Biochemist: This site on the DUF7848 domain-containing protein from Streptomyces mixes acidic side chains, exposed loops and hydrophobic strand residues. How does an antibody Fv make up for the water it strips from such a surface?

The target sequence: MPLPEPPRPPGWAFVEDASDSPAVHETECTTCGEGPEPTVSQDVAVRQLWCAEHAARTGHTGFLALRVGLLRAVAVDGVPH

The starting Fv, heavy chain (HC) and light chain (LC): VH: QVQLTESGPGLVAPSQSLSITCTVSGFPLADYRFHWVRQPPGKGLEWLVVIRIEGKTSYNSALKSRLSISKDNSKSQVFLKMNSLQTDDTAMYYCARGKILQYWGQGTTLTVSS VL: DIELTQSPATLSVTPGDSVSLSCRASQSVELRLHWYQQKSHESPRLLIKYAFILHSGIPSRFSGSGSGTDFTLSINSVETEDFGMYFCQQNSETPLTFGGGTKLEIK

Predicted starting complex, target first:
């Protein structure tokens, strides 16, 4: 399940803003620091497959998943605050 | 306990070759990537080479013609060879483990002097 | 190859001061910029990974910021144990590269 949506402030919504750069993804084993190559696909399924294969090989089951993106606030109902 | 230990010749004459060994313990070498990094006395860090889990390597562009890296998973050892040594190859040589260089050995000093 | 330029080369401060160290990349490394500390006669120690993520066990007075080409390591209220060399390092592409370092020394 994705994280629950935060409460929305009155008159505003938040959208991802990829206009200057796409979101950055990194994955890292919390036990040993290994991870997929940065030039490999940024596809979530590819990252998850890497994690599953690493866990099978090493027994390490904890992973840091980094996703960094920009948000932009947009006015709802034409009344920004 | 994760441990990386470098060993090498200490003193080498110019034009000779360097061979240094990183011996690891506390983890299976086959599951990780390894780097060599050097540091001339009083100067900064210079990355030399990586050997990946599957054996694929990438080298410092300026030194590629003189470097080779290999490993022996059964001996838990990573090897660095550098040919045609000169006095400016005098440095501390470190091995390091990980995608980010998170674990470092204590280093081994190489002096290139006639 | 990606060149990392650190400034200043030396930073002299009194314990308790807050400081910032700069690292500039010759091309974008996105967030794949990491910071290390090296004290005399020691191996480098990872401080900050991915520009802003504090490595486990590193005191919270250390922080990092930036993306793309311009990065900053900040130390809020320098302590005597913080003096030494600081290096930035990128792993966006091979060859991996380090900056030339900033020496943090007591005034």
């Amino acid at each position: 399940m994705p994280l629950p949506e935060p409460p929305r402030p009155p008159g505003w919504a938040f959208v991802e803003d990829a206009s200057d750069s796409p979101a950055v993804h990194e994955t890292e084993c919390t036990t040993c620091g290994e991870g997929p190559e940065p030039t490999v696909s940024q596809d979530v399924a590819v990252r998850q497959l890497w994690c599953a294969e690493h866990a099978a090989r090493t027994g390490h089951t904890g992973f840091l998943a980094l996703r960094v993106g920009l948000l932009r606030a947009v006015a709802v109902d034409g009344v920004p605050h | 306990q994760v441990q990386l230990t470098e060993s090498g010749p200490g003193l080498v004459a110019p034009s000779q070759s360097l061979s240094i060994t990183c011996t690891v313990s506390g983890f299976p070498l086959a599951d990780y990537r390894f780097h060599w990094v050097r540091q001339p006395p009083g100067k900064g860090l210079e990355w030399l080479v990586v050997i990946r889990i599957e054996g694929k390597t990438s080298y410092n562009s300026a030194l590629k013609s003189r470097l080779s890296i290999s490993k022996d998973n059964s001996k838990s050892q990573v090897f660095l060879k550098m040919n045609s040594l000169q006095t400016d190859d005098t440095a501390m040589y470190y091995c390091a483990r990980g995608k980010i260089l998170q674990y470092w050995g204590q280093g081994t000093t190489l002096t290139v002097s006639s | 190859d990606i060149e990392l330029t650190q400034s200043p080369a030396t930073l002299s401060v009194t314990p308790g001061d807050s400081v910032s160290l700069s690292c500039r990349a010759s091309q974008s490394v996105e967030l794949r910029l990491h910071w290390y500390q090296q004290k005399s006669h020691e191996s480098p120690r990872l401080l900050i990974k991915y520009a802003f993520i504090l490595h486990s066990g590193i005191p919270s007075r250390f922080s990092g910021s930036g993306s793309g080409t311009d990065f900053t390591l900040s130390i809020n209220s320098v302590e005597t144990e913080d003096f030494g060399m600081y290096f930035c390092q990128q792993n966006s592409e091979t060859p991996l590269t380090f900056g030339g370092g900033t020496k943090l020394e007591i005034k």

Structural biologist: In principle, by giving buried polar groups new partners while covering nonpolar ones. Every structure and outcome here is computed, and none has been measured. Numbering runs sequentially along each chain, with no antibody scheme.

Biochemist: Does HC R33N, in CDR-H1, undermine whatever the starting design does well?

Structural biologist: The start has no reliable pose, so I can't assign Arg33 any partners. Yes, the swap undermines predicted binding. The variant can't be placed either, though losing a positive charge could plausibly matter against an acidic target.

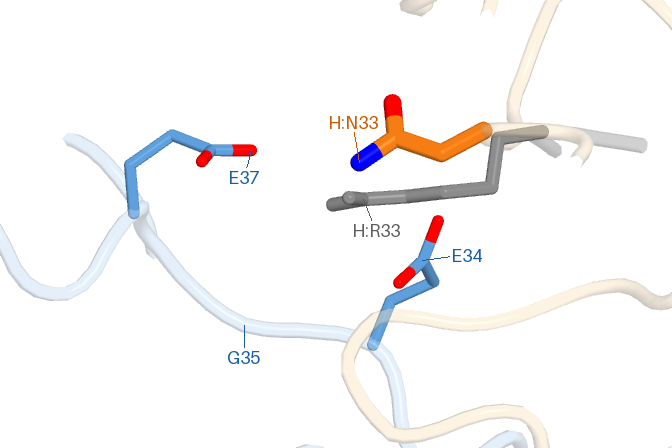
HC R33N, with the old side chain in gray, the new one in orange, and target Glu34, Gly35 and Glu37 in blue. These views use one predicted model apiece and draw its polar contacts as dashes; the text goes by what most predictions agree on, which may be fewer bonds.

Biochemist: Does HC Y103I, in CDR-H3, improve binding, or is it a liability?

Structural biologist: Tyr103's contacts are likewise unknown. The prediction is neutral. Trading the ring for a branched aliphatic side chain leaves the pose unresolved, and the start remains the running best.

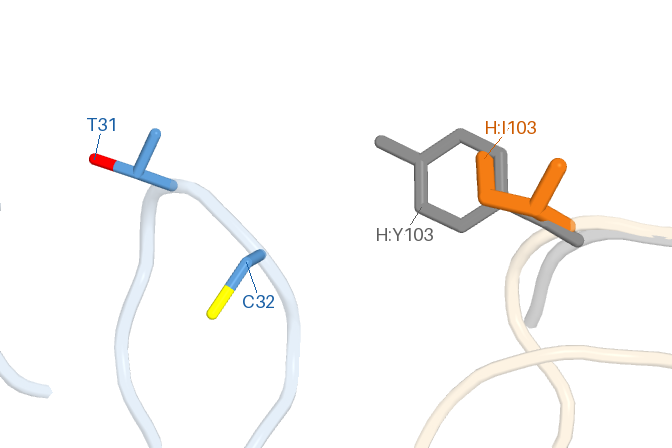
HC Y103I with target Thr31 and Cys32.

Biochemist: Would the starting Fv bind better or worse after HC R33S?

Structural biologist: Worse, the model suggests, with no trustworthy pose before or after. Serine, like asparagine, can hydrogen-bond but lacks arginine's reach and charge.

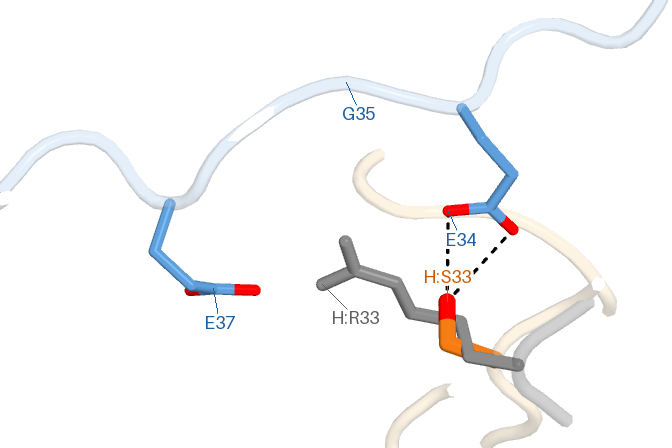
HC R33S with target Glu34, Gly35 and Glu37.

Biochemist: Does the HC D31H/R33N variant, with both swaps in CDR-H1, represent an improvement?

Structural biologist: Neither original residue has dependable contacts. No, it's a predicted regression, still without a settled pose. R33N is unfavorable alone, so I can't blame the histidine.

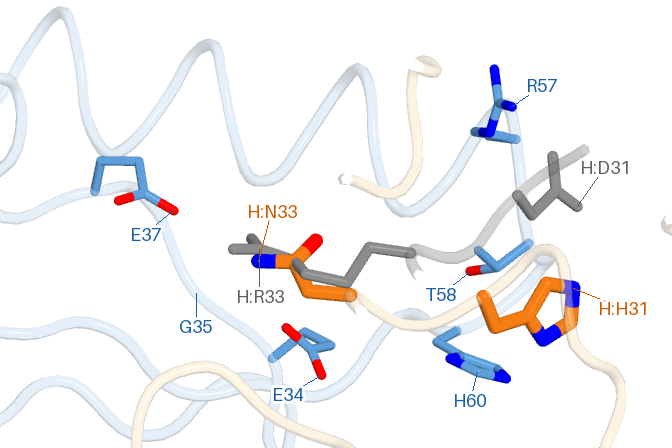
HC D31H/R33N with target Glu34, Gly35, Glu37, Arg57, Thr58 and His60.

Biochemist: What does LC I53T/S92R do to binding?

Structural biologist: Ile53 is in CDR-L2 and Ser92 in CDR-L3, with no known partners. The pair weakens computed binding. The pose stays uncertain and I can't separate the swaps, but added positive charge evidently guarantees nothing.

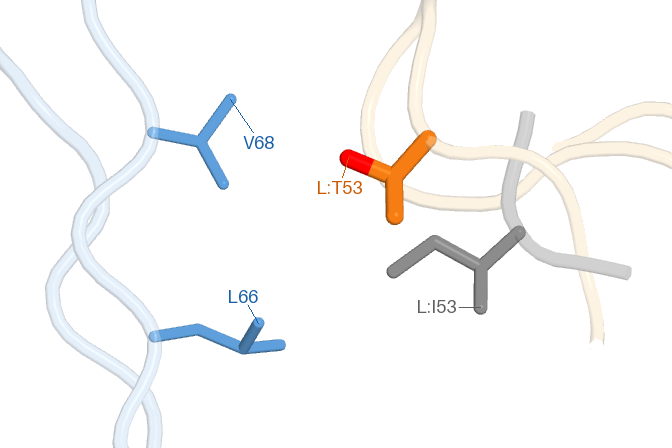
LC I53T with target Leu66 and Val68.

Biochemist: What's your best estimate for HC R33H with LC Y50R: does it strengthen, weaken or preserve binding?

Structural biologist: That changes CDR-H1 and CDR-L2 together, again without contacts to go on. It weakens binding, by this estimate, and the pose remains unclear. Every variant lacking HC Arg33 has fared worse, though here losing LC Tyr50 could also contribute.

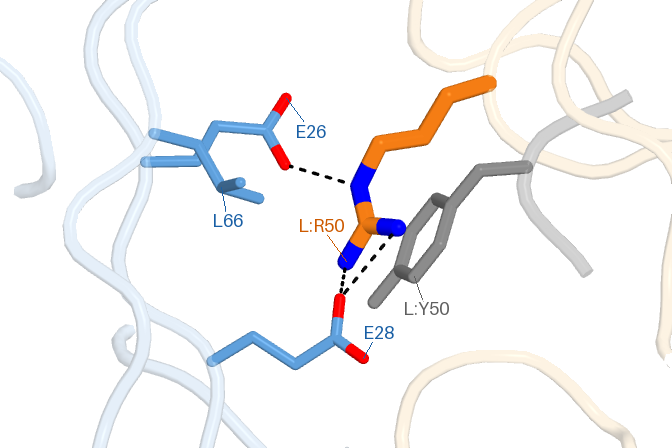
LC Y50R with target Glu26, Glu28 and Leu66.

Biochemist: Does HC K99S, in CDR-H3, undermine the running best?

Structural biologist: I can't yet say what Lys99 touches. Yes, predicted binding suffers. No credible pose emerges, so I can only infer that its length or charge is useful.

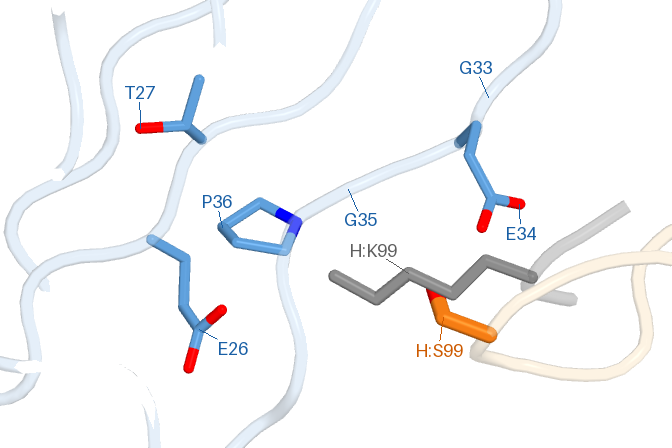
HC K99S with target Glu26, Thr27 and the Gly33 to Pro36 stretch.

Biochemist: Is HC G98S, next door, an improvement or a liability?

Structural biologist: Gly98 has no side chain and no established contacts. The swap improves predicted binding and becomes the running best. There is now a credible pose, with Ser98 hydrogen-bonding to the backbone of target Cys32 and resting against Gly33 and Glu34. A small polar side chain suits exposed backbone, and replacing glycine may also steady CDR-H3.

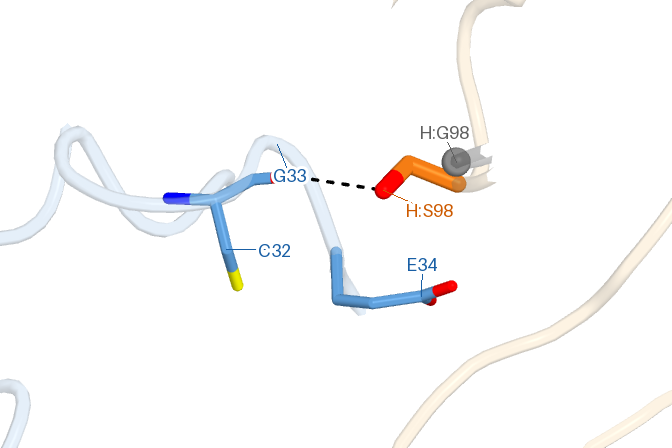
HC G98S with target Cys32, Gly33 and Glu34.

Biochemist: Would the Fv bind better or worse after HC I53F?

Structural biologist: Ile53, in CDR-H2, only grazes target Glu34 and Arg57. Neither; modelled binding is similar, so isoleucine stays. Phe53 lies against Arg57, a reasonable partner for a ring, but HC Ser98 loses its contact with Glu34. The gain and loss may cancel.

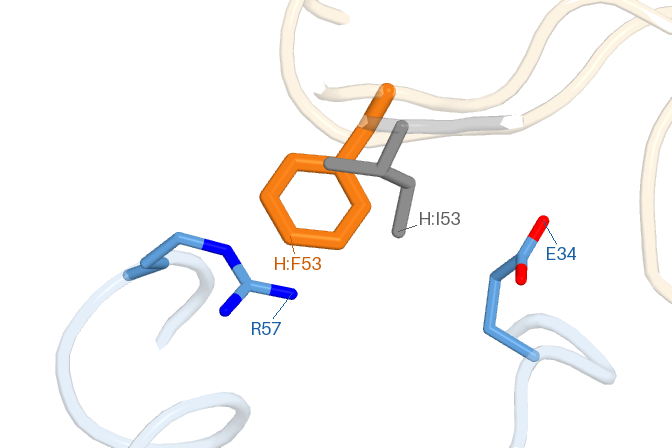
HC I53F with target Glu34 and Arg57.

Biochemist: Does the LC L31F variant represent an improvement?

Structural biologist: Leu31, in CDR-L1, touches only target Val68. Yes, a predicted improvement, and it carries forward. Phe31 keeps that contact and adds target Val24, Glu26 and Leu66. The broader ring probably covers the hydrophobic strand surface better, outweighing a lost hydrogen bond between LC Tyr50 and target Glu26.

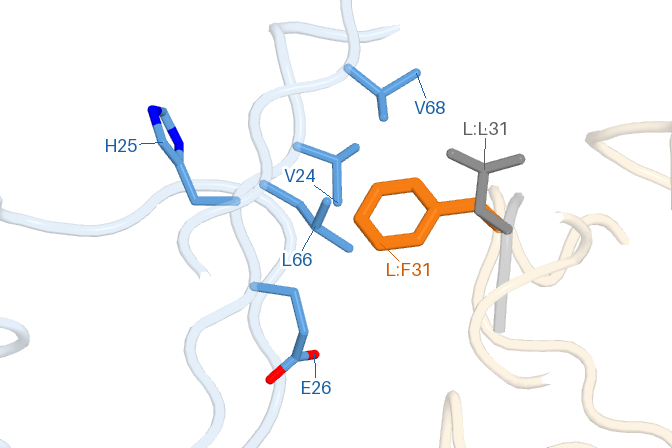
LC L31F with target Val24, His25, Glu26, Leu66 and Val68.

Biochemist: What does the neighboring LC R32Y do to binding?

Structural biologist: Arg32 forms a salt bridge with target Glu26, hydrogen-bonds to the His25 backbone and leans on Pro38. The swap strengthens computed binding and joins the running best. Tyr32 sits against target Val24, Glu26 and Pro38, with hydrogen bonds to Glu26 and Gln42. LC Phe31 trades target Glu26 and Leu66 for Ser21, Gly69 and Leu70, while HC Ser98 loses Gly33. I infer that covering nonpolar surface while keeping a polar partner for the glutamate is worth more here than the salt bridge.

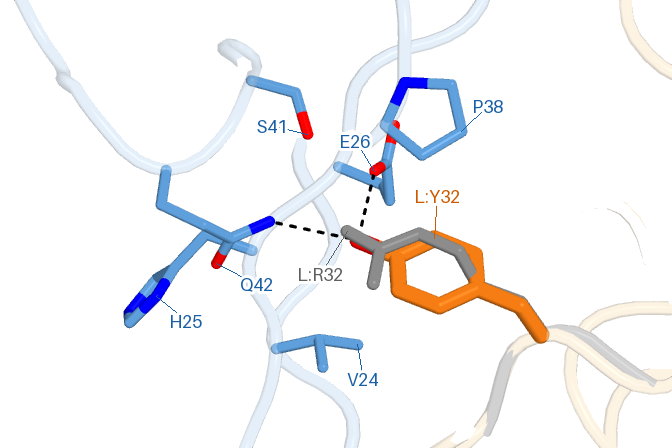
LC R32Y, with the old binder laid onto the new pose, and target Val24, His25, Glu26, Pro38, Ser41 and Gln42.

Biochemist: By your estimate, does HC Y32V/Q102N strengthen, weaken or preserve binding?

Structural biologist: Tyr32, in CDR-H1, contacts target Cys32 and Glu34, while Gln102, in CDR-H3, just brushes Cys32 and Gly33. The pair greatly strengthens binding, by this estimate, and both carry forward. Val32 keeps tyrosine's partners, and Asn102 hydrogen-bonds to the target's Cys32 backbone.

Nearby, HC Asp31 gives up a salt bridge with target Arg57 to touch and hydrogen-bond with His60, and HC Ile53 settles against Glu34. Hydrogen bonds from HC Lys99 to the target's Thr27 backbone and from LC Tyr50 to target Glu28 disappear. Smaller side chains may let the heavy chain seat better, but I can't credit either swap alone.

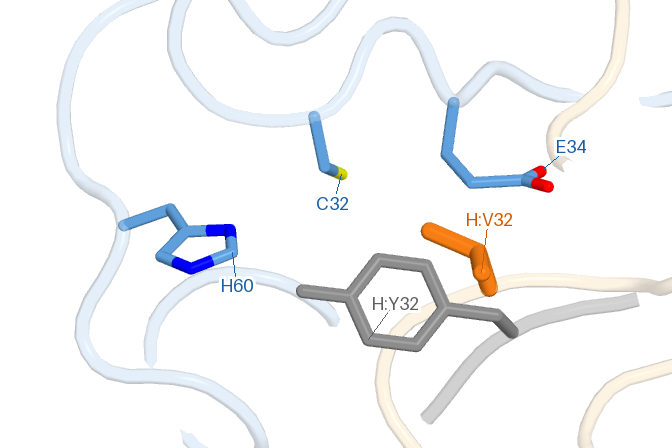
HC Y32V with target Cys32, Glu34 and His60.

Biochemist: Does HC D31E undermine what the running best does well?

Structural biologist: Asp31 touches target Thr58 and His60, hydrogen-bonding to the latter. No, the variant keeps pace in the prediction, and aspartate stays. Glu31 makes the same contacts, although HC Arg52 no longer rests against target Glu37. Either length of carboxylate seems able to serve the histidine.

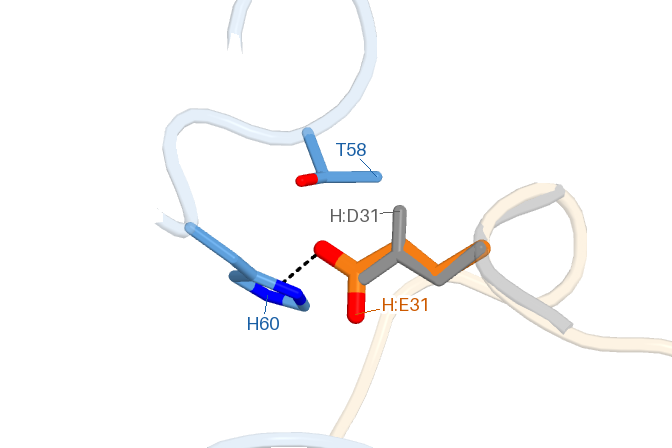
HC D31E with target Thr58 and His60.

Biochemist: Does LC F31K improve binding, or is it a liability?

Structural biologist: Phe31 now covers target Ser21, Val24, Val68, Gly69 and Leu70. The swap is a predicted liability, so phenylalanine stays. Lys31 still touches all of those, and hydrogen-bonds to Ser21 and to the backbone of Ser21 and Pro22. LC Glu30 moves from target Val24 to Ser21 and Pro22, LC Phe52 gains Val68, and HC Arg52 loses its close fit against Glu37. Despite the new bonds, a flexible, charged side chain probably suits this largely hydrophobic patch less well than a ring.

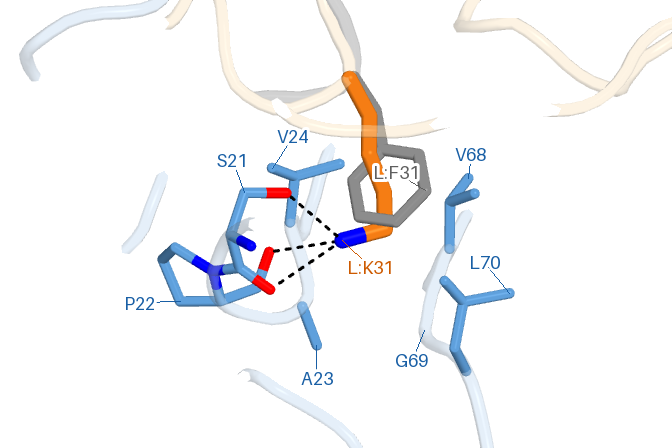
LC F31K with target Ser21 through Val24 and Val68 through Leu70.

Biochemist: Would the Fv bind better or worse after HC V32F?

Structural biologist: Val32 lies against target Cys32 and Glu34. Far worse, the model says, so valine stays. Phe32 has the same partners, but HC Asp31 loses target His60 and HC Arg33 no longer nestles against Glu34. The hydrogen bonds from HC Lys99 to target Thr27 and from LC Tyr50 to target Glu28 return, echoing the arrangement with tyrosine here. That suggests an aromatic ring is too bulky and displaces its neighbors, even with HC Asn102 present.

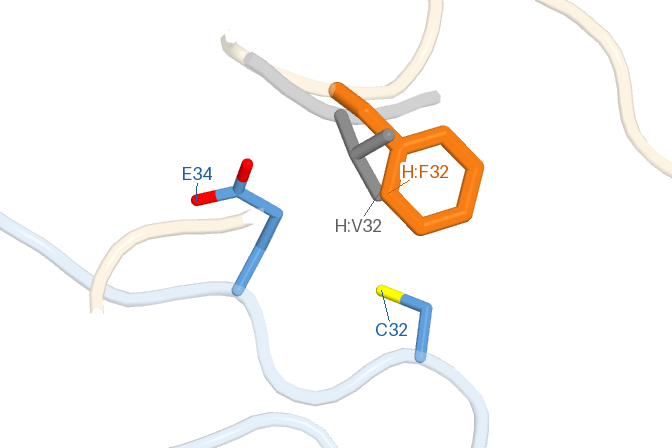
HC V32F with target Cys32 and Glu34.

Biochemist: Which design comes out best overall?

Structural biologist: The one carrying HC Y32V/G98S/Q102N and LC L31F/R32Y. It has a confidently modelled interface and is predicted to bind far better than the start.

Its sequence: VH: QVQLTESGPGLVAPSQSLSITCTVSGFPLADVRFHWVRQPPGKGLEWLVVIRIEGKTSYNSALKSRLSISKDNSKSQVFLKMNSLQTDDTAMYYCARSKILNYWGQGTTLTVSS VL: DIELTQSPATLSVTPGDSVSLSCRASQSVEFYLHWYQQKSHESPRLLIKYAFILHSGIPSRFSGSGSGTDFTLSINSVETEDFGMYFCQQNSETPLTFGGGTKLEIK

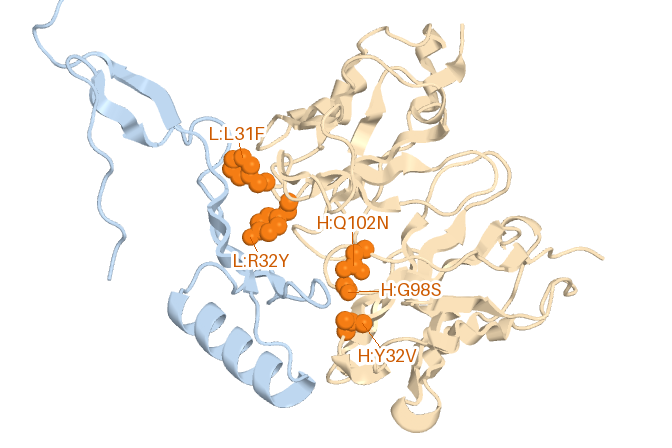
The whole final complex, with the target pale blue, the binder pale orange, and side chains that differ from the start as orange spheres.

Biochemist: So what does this target want from a binder?

Structural biologist: The predictions favor long, positive side chains at its glutamates. In the final model, HC Arg33 forms salt bridges with target Glu34 and Glu37, HC Arg52 with Glu37, HC Lys99 with Glu26, and LC framework Lys49 with Glu28. HC Arg33 and Lys99 also hydrogen-bond to the target loop's backbone, which may help explain why replacing them fares poorly.

Around target Cys32, they favor compact side chains and backbone hydrogen bonds. HC Ser98 and Asn102 join Arg97 in making those bonds, with valine at HC 32 alongside. Either acidic residue at HC 31 suits target His60.

On the light chain, they favor aromatics: Phe31 over target Val24, Val68 and Leu70, and Tyr32 where it can both cover Pro38 and hydrogen-bond to Glu26 and Gln42. LC Tyr50 and Ile53 cover target Leu66, and Phe52 covers Leu70, though none is tested alone.

They argue against shortening and neutralizing HC Arg33 or Lys99, putting lysine at LC 31, and especially placing an aromatic ring at HC 32. A new hydrogen bond or salt bridge appears worthwhile only when the surrounding residues still fit.